# Designing a minibinder against Haemophilus prophage CP4-57 regulatory protein

Target sequence: MPDKTTTPSNDTEQAPRFLRRKSTAERLGVSLTTLDDWRNPKAKRYRPDFPKAIKVANGATCFLESEINAYVLKLANECRVS

Starting binder: MSEQARFSAAIIAFLDWVARNPKKAGRPILRQVRGIARNRDEFIRVGESGSDEAFERFARKINS

Co-folded model of the target and the binder:
């Protein structure tokens, strides 16, 4: 029997600070393969300024949400006509 | 508040909208960045509106 899990406490105080690889790819709208190419110096699509991955306590590879947001902002600013 | 700060805030609001509406967001962000840059003033106003419908209309415009 499925259980109702309603916990009406502190939901509005939580802000995500990091994204796993899948969530990062989804936010950017790219495949995991594309994301991994961006991080790989041997790949044609390597992006040396792409945010560095971090390893969190459970061993997963993650990215800081703030750094991903800043990277998108950087790209948007670089696209403006000079 | 500077135009650059307003643009930064709009980018963050857009990414939050994309996270909440992945099917409506359309193309990858890198394909949308050029459209955003070409329509910078409108994009800033859309971000400031706080309107999901305004973001959806804007996204459809730049993806067409």

Nothing here has been measured: all structures and all effects on binding are computed predictions.

## S8M+P28F

S8M+P28F is predicted to bind far worse than the starting design. Originally, binder S8 in helix 1 rests against target L73, and P28, in the loop before helix 2, grazes target L28, G29 and V30. The variant has no reliable pose, so the loss cannot be traced to either mutation.

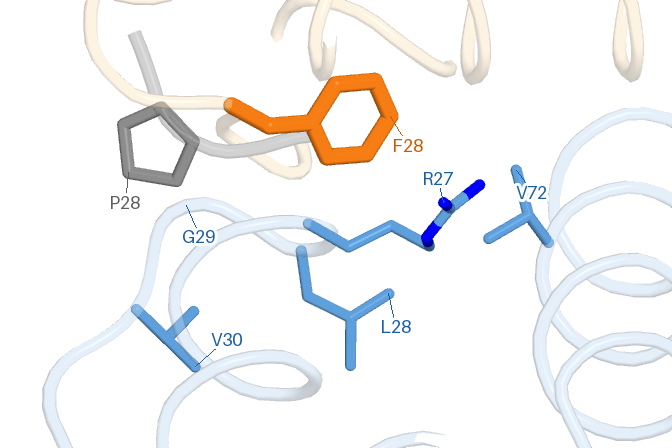
P28F, overlaid on the earlier pose, with the old side chain in gray, the new one in orange and target R27, L28, G29, V30 and V72 in blue. Dashes in these pictures mark polar contacts in a single prediction; a bond that most other predictions lack is treated as absent in the text.

## I29Y+V33S

I29Y+V33S is a much poorer predicted binder. In helix 2 of the starting design, I29 touches target L28 and V72 and forms a backbone-to-backbone hydrogen bond with L28, while V33 meets target L75, A76 and C79. The variant's placement is uncertain, but bringing hydroxyl groups to this largely nonpolar surface is a plausible cost.

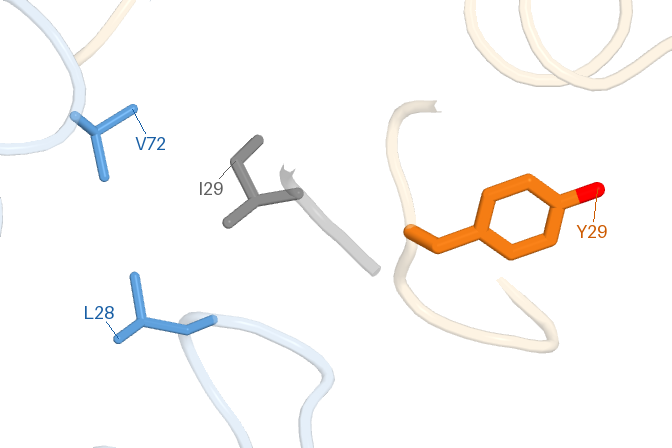
I29Y, overlaid on the earlier pose, beside target L28 and V72.

## A37I

Predicted binding is weaker with A37I. Binder A37, in helix 2, lies against target C79. A bulkier, branched isoleucine may not fit there, although no dependable pose is available to confirm crowding.

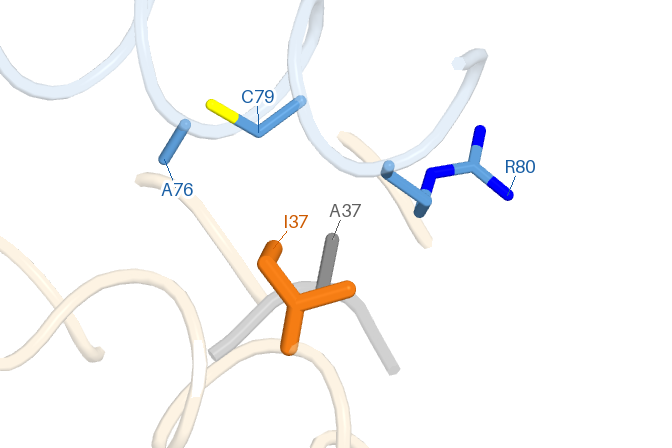
A37I near target A76, C79 and R80.

## I29Y

I29Y alone is computed to be unfavorable. The isoleucine's contacts with target L28 and V72 give way to an uncertain pose. The loss is smaller than with I29Y+V33S, which suggests that replacing the binder's nonpolar V33 carries a cost of its own.

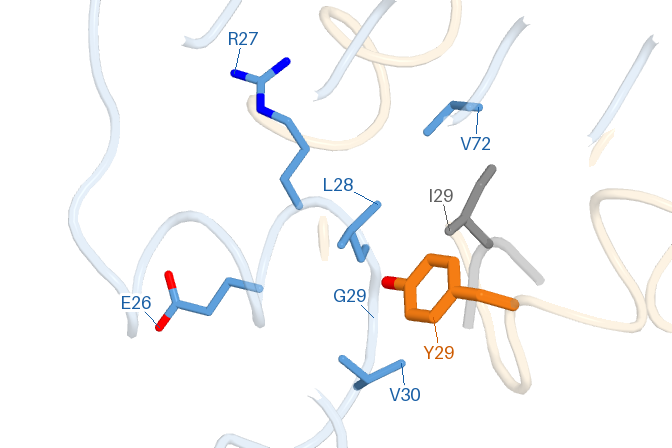
I29Y, overlaid on the earlier pose, with target E26 through V30 and V72.

## F7Q

F7Q is predicted to bind worse. The ring of binder F7, in helix 1, covers target L73 and A76. The new contacts are unresolved, but a polar, flexible glutamine is probably a poor substitute against these hydrocarbon side chains.

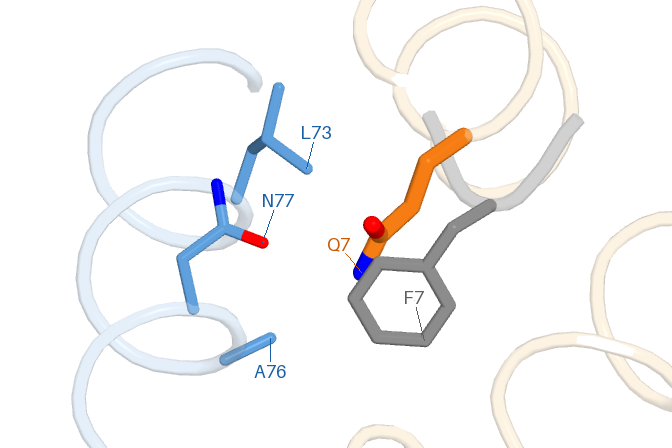
F7Q facing target L73, A76 and N77.

## F7L+I11L

F7L+I11L gives a poorer predicted binder. Binder I11 sits one helical turn from F7 and touches target V72 and L73. Both replacements are hydrophobic, yet the variant cannot be placed reliably, hinting that size or shape matters in at least one of these positions.

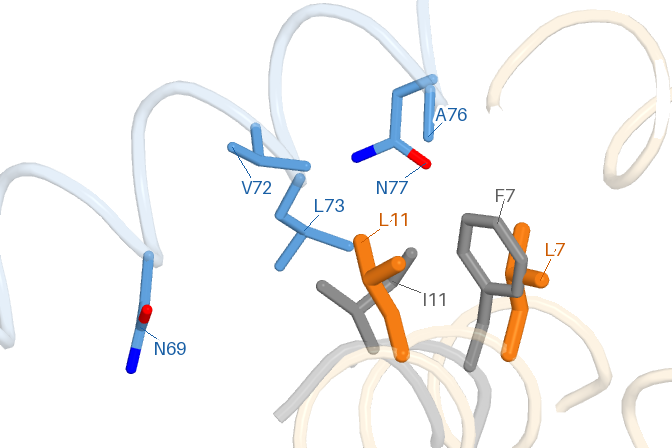
F7L+I11L with target N69, V72, L73, A76 and N77.

## A19S

A19S is predicted to bind better and replaces the starting design as the running best. Binder A19, in helix 1, only brushes target R27, whereas serine forms a hydrogen bond with it. Nearby, binder I12 gains contact with target N69, and binder D16 forms a salt bridge with target R27 while also approaching the like-charged target E65.

Serine adds a hydrogen-bonding group with little extra bulk, which suits a polar neighbor. The new bond may help settle this stretch of helix against the target.

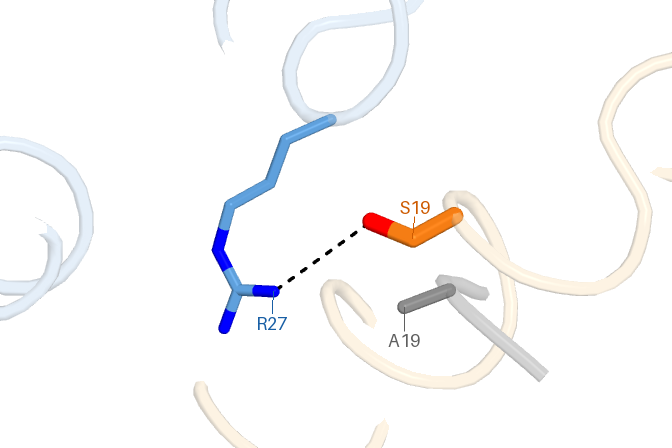
A19S beside target R27.

## I12S+I29F

Compared with the running best, which now carries A19S, predicted binding is weaker for I12S+I29F. In helix 1, binder S12 hydrogen-bonds to target N69, where isoleucine simply rested against it. Binder F29 keeps contact with target L28 and V72 and extends to V30, W38 and L75. However, the backbone hydrogen bond to target L28 disappears, and binder L30 loses target W38. These losses may outweigh the ring's wider reach.

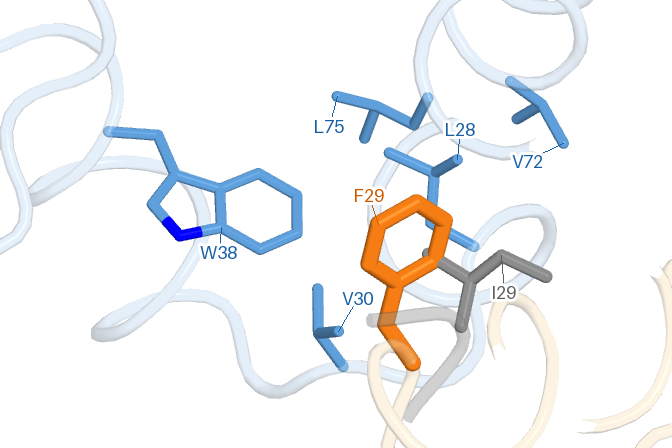
I29F among target L28, V30, W38, V72 and L75.

## I29L

I29L is computed to be strongly unfavorable. Leucine preserves the backbone hydrogen bond and the contacts with target L28 and V72, and it adds target W38. The losses appear in helix 1, where binder I12 leaves target N69 and binder D16 loses its salt bridge to target R27. A change in side-chain branching may therefore shift how the whole binder sits.

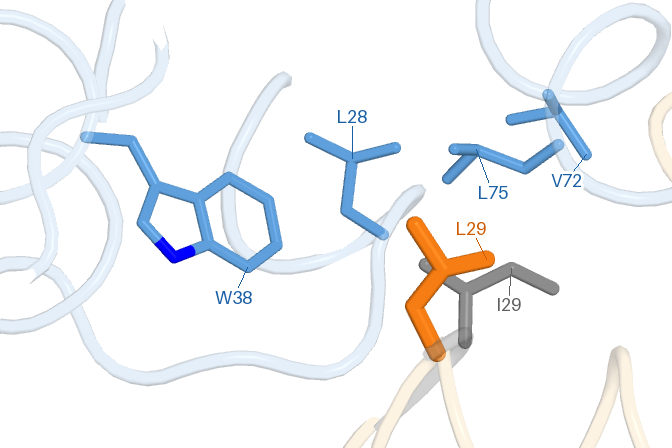
I29L with target L28, W38, V72 and L75.

## I29F

On its own, I29F is predicted to bind far worse. The ring touches target L28, W38, V72 and L75, but the backbone hydrogen bond to L28 is gone. Binder S19 also loses its bond to target R27, and binder L30 its contact with target W38. In this background, the ring seems to fit only at the expense of other interactions. The milder loss with I12S+I29F suggests that its effect depends on the rest of the binder.

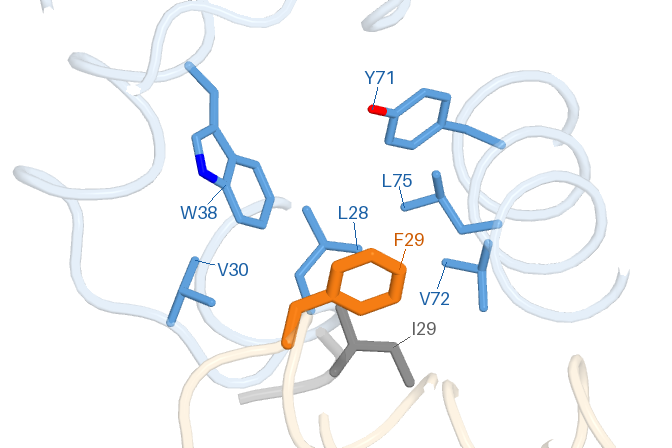
I29F surrounded by target L28, V30, W38, Y71, V72 and L75.

## D16Y+R40W

D16Y+R40W is a far poorer predicted binder. The mutations remove possible repulsions, between binder D16 and target E65 and between binder R40, in helix 3, and target R80. They also eliminate the charge that pairs with target R27 and introduce large rings. Without a trustworthy pose, the effects of charge and bulk cannot be separated.

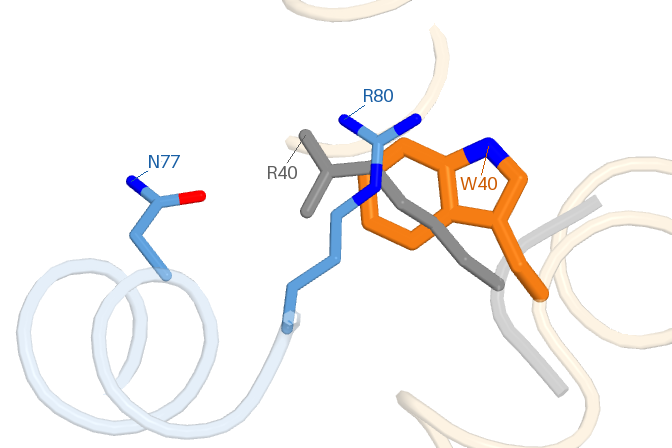
R40W near target N77 and R80.

## L30W

L30W weakens predicted binding. Binder L30, in helix 2, lies against target W38 and R47, and tryptophan touches the same residues. The larger side chain finds no new partner, but the contacts do not explain why it fares worse.

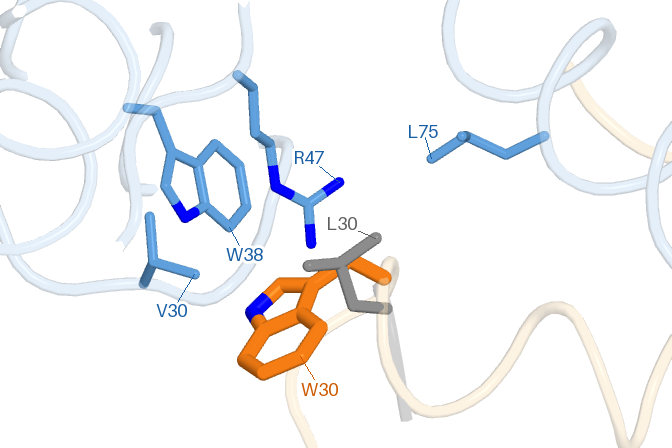
L30W with target V30, W38, R47 and L75.

## L15W

With L15W, predicted binding is much weaker. Binder L15, in helix 1, nestles among target R27, N69 and V72. Tryptophan may be too large for that space, though the variant yields no clear pose in which to check this.

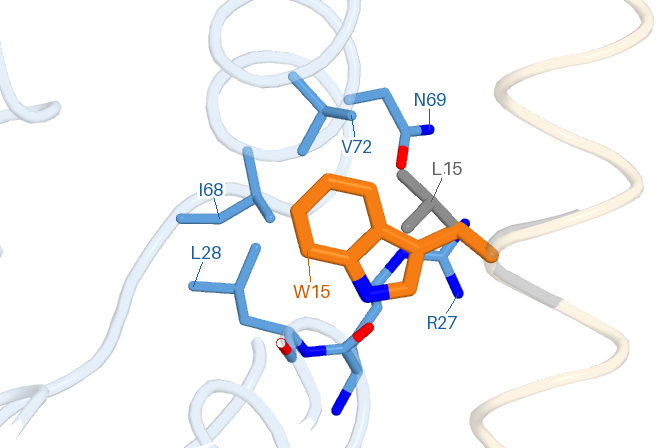
L15W, overlaid on the earlier pose, among target R27, L28, I68, N69 and V72.

## P28N+I29F

P28N+I29F is a far better predicted binder, and both mutations join A19S in the running best. Binder P28 only skims the target, and N28 makes no lasting contact with it. Binder F29 spreads across target L28, V30, W38, V72 and L75, a hydrophobic patch well suited to an aromatic ring. As before, the backbone hydrogen bond is lost, along with the contact between binder L30 and target W38.

Since I29F alone is strongly unfavorable in the predictions, P28N is what reverses its effect. Proline restricts the backbone, so replacing it may let the loop seat the ring without disturbing helix 1. A residue can thus matter without holding on to the target itself.

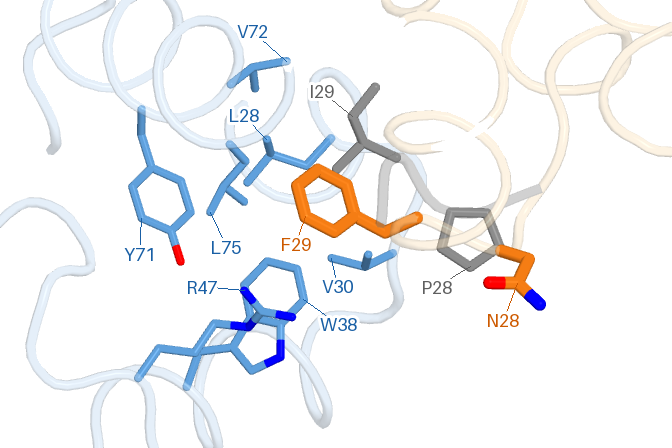
P28N+I29F with target L28, V30, W38, R47, Y71, V72 and L75.

## R27I+A37L

R27I+A37L is predicted to bind much worse than the new running best. The binder's own R27, in the loop, lightly touches target G29, V30 and S31, while binder A37 meets target C79. No reliable pose emerges. As with A37I, extra bulk at position 37 may hurt, but the loop mutation could also be responsible.

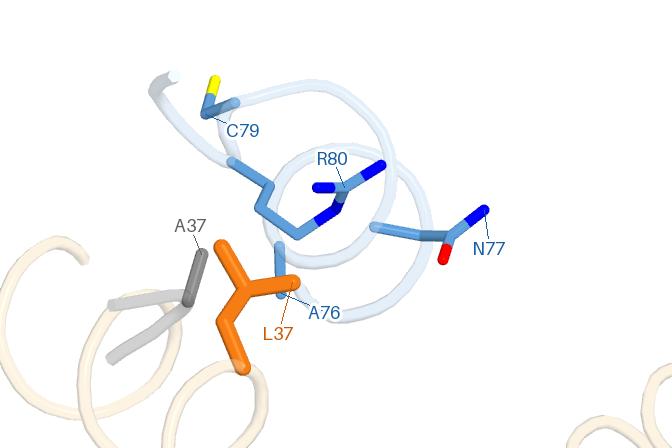
A37L near target A76, N77, C79 and R80.

## I12V+F29M

The pair I12V+F29M is computed to be highly unfavorable. Binder M29 restores the backbone hydrogen bond and touches target L28 and V72, but gives up V30, W38 and L75. The shorter binder V12 no longer holds contact with target N69. Binder S8 also leaves target L73, and the salt bridge from D16 to target R27 breaks. Both helices lose contacts, and either mutation may contribute.

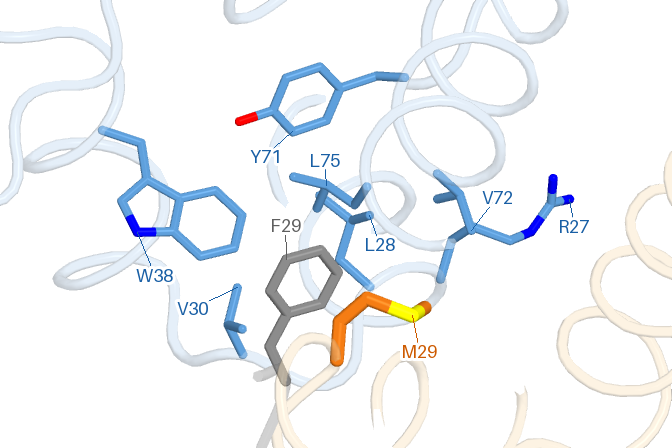
F29M among target L28, V30, W38, V72 and L75.

## S8R+F29Y

Predicted binding is far weaker for S8R+F29Y. A long, charged arginine replaces the small binder residue next to target L73, and tyrosine adds a hydroxyl to the ring that occupies the hydrophobic patch. Either could be hard to accommodate, and the pose is too uncertain to say which.

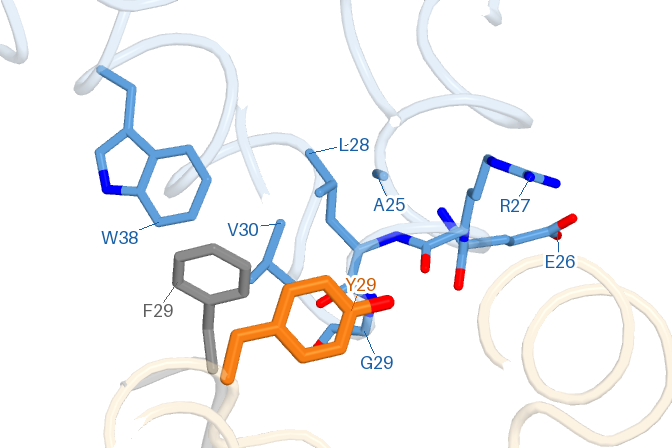
F29Y, overlaid on the earlier pose, with target A25 through V30 and W38.

## V18T

V18T is computed to be favorable and is carried into the running best. At this helix 1 position, valine and threonine both lean on target R27. The gains lie elsewhere: binder F7 reaches target N77, binder L15 makes a backbone hydrogen bond with target R27, and binder P22, in the loop, meets target E26. Exchanging a methyl group for a hydroxyl keeps nearly the same shape and may let the helix sit more comfortably by the polar arginine.

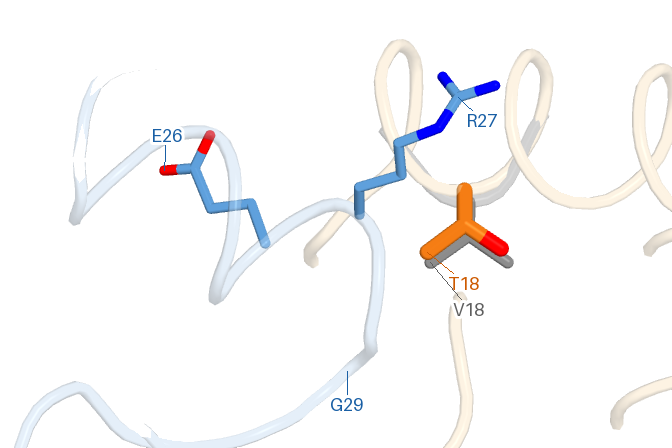
V18T beside target E26, R27 and G29.

## F29I

F29I, which restores the starting residue, is predicted to bind far worse. The backbone hydrogen bond to target L28 returns, and binder L30 regains target W38 and R47. However, position 29 loses target V30, W38 and L75, binder L15 loses its hydrogen bond to target R27, and binder P22 leaves target E26. With N28 in the binder, the ring appears to be worth more than the interactions it displaces, supporting the view that P28N and I29F work together.

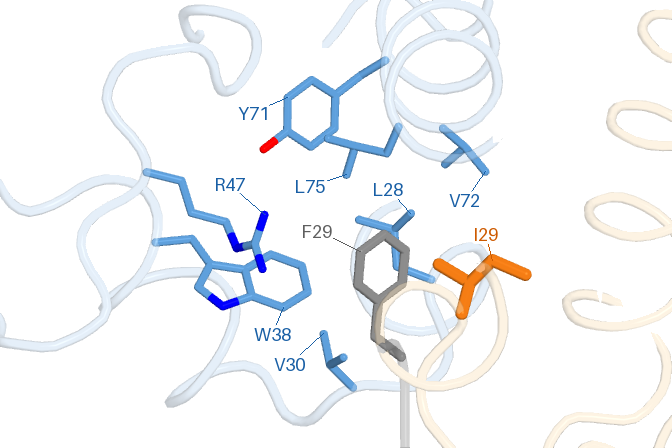
F29I with target L28, V30, W38, R47, Y71, V72 and L75.

## The final design

The best design overall is V18T+A19S+P28N+I29F, a far better predicted binder than the start, with a confidently modelled interface.

Final sequence: MSEQARFSAAIIAFLDWTSRNPKKAGRNFLRQVRGIARNRDEFIRVGESGSDEAFERFARKINS

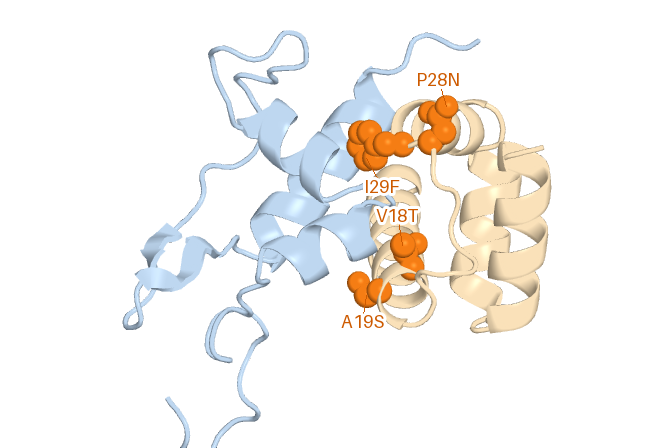
The whole final complex, with the target in pale blue, the binder in pale orange and the side chains of V18T+A19S+P28N+I29F as orange spheres.

## What this target wants from a binder

The predictions favor phenylalanine at binder position 29, covering target L28, V30, W38, V72 and L75, provided that asparagine replaces proline at binder position 28. With the proline present, isoleucine does better than phenylalanine, leucine or tyrosine.

Around target R27, they favor small polar side chains, threonine at binder position 18 and serine at 19, alongside the salt bridge from binder D16. Along the target helix from N69 to A76, the modelled interface rests on the binder's nonpolar F7, I11, L15 and V33, with the small S8 and A37 against target L73 and C79, respectively.

The predictions argue against glutamine at binder position 7, tryptophan at 15 or 30, isoleucine at 37 and probably serine at 33. Larger residues at 8 and aromatic residues at 16 and 40 also warrant caution, though they appear only in double mutations and cannot be blamed individually.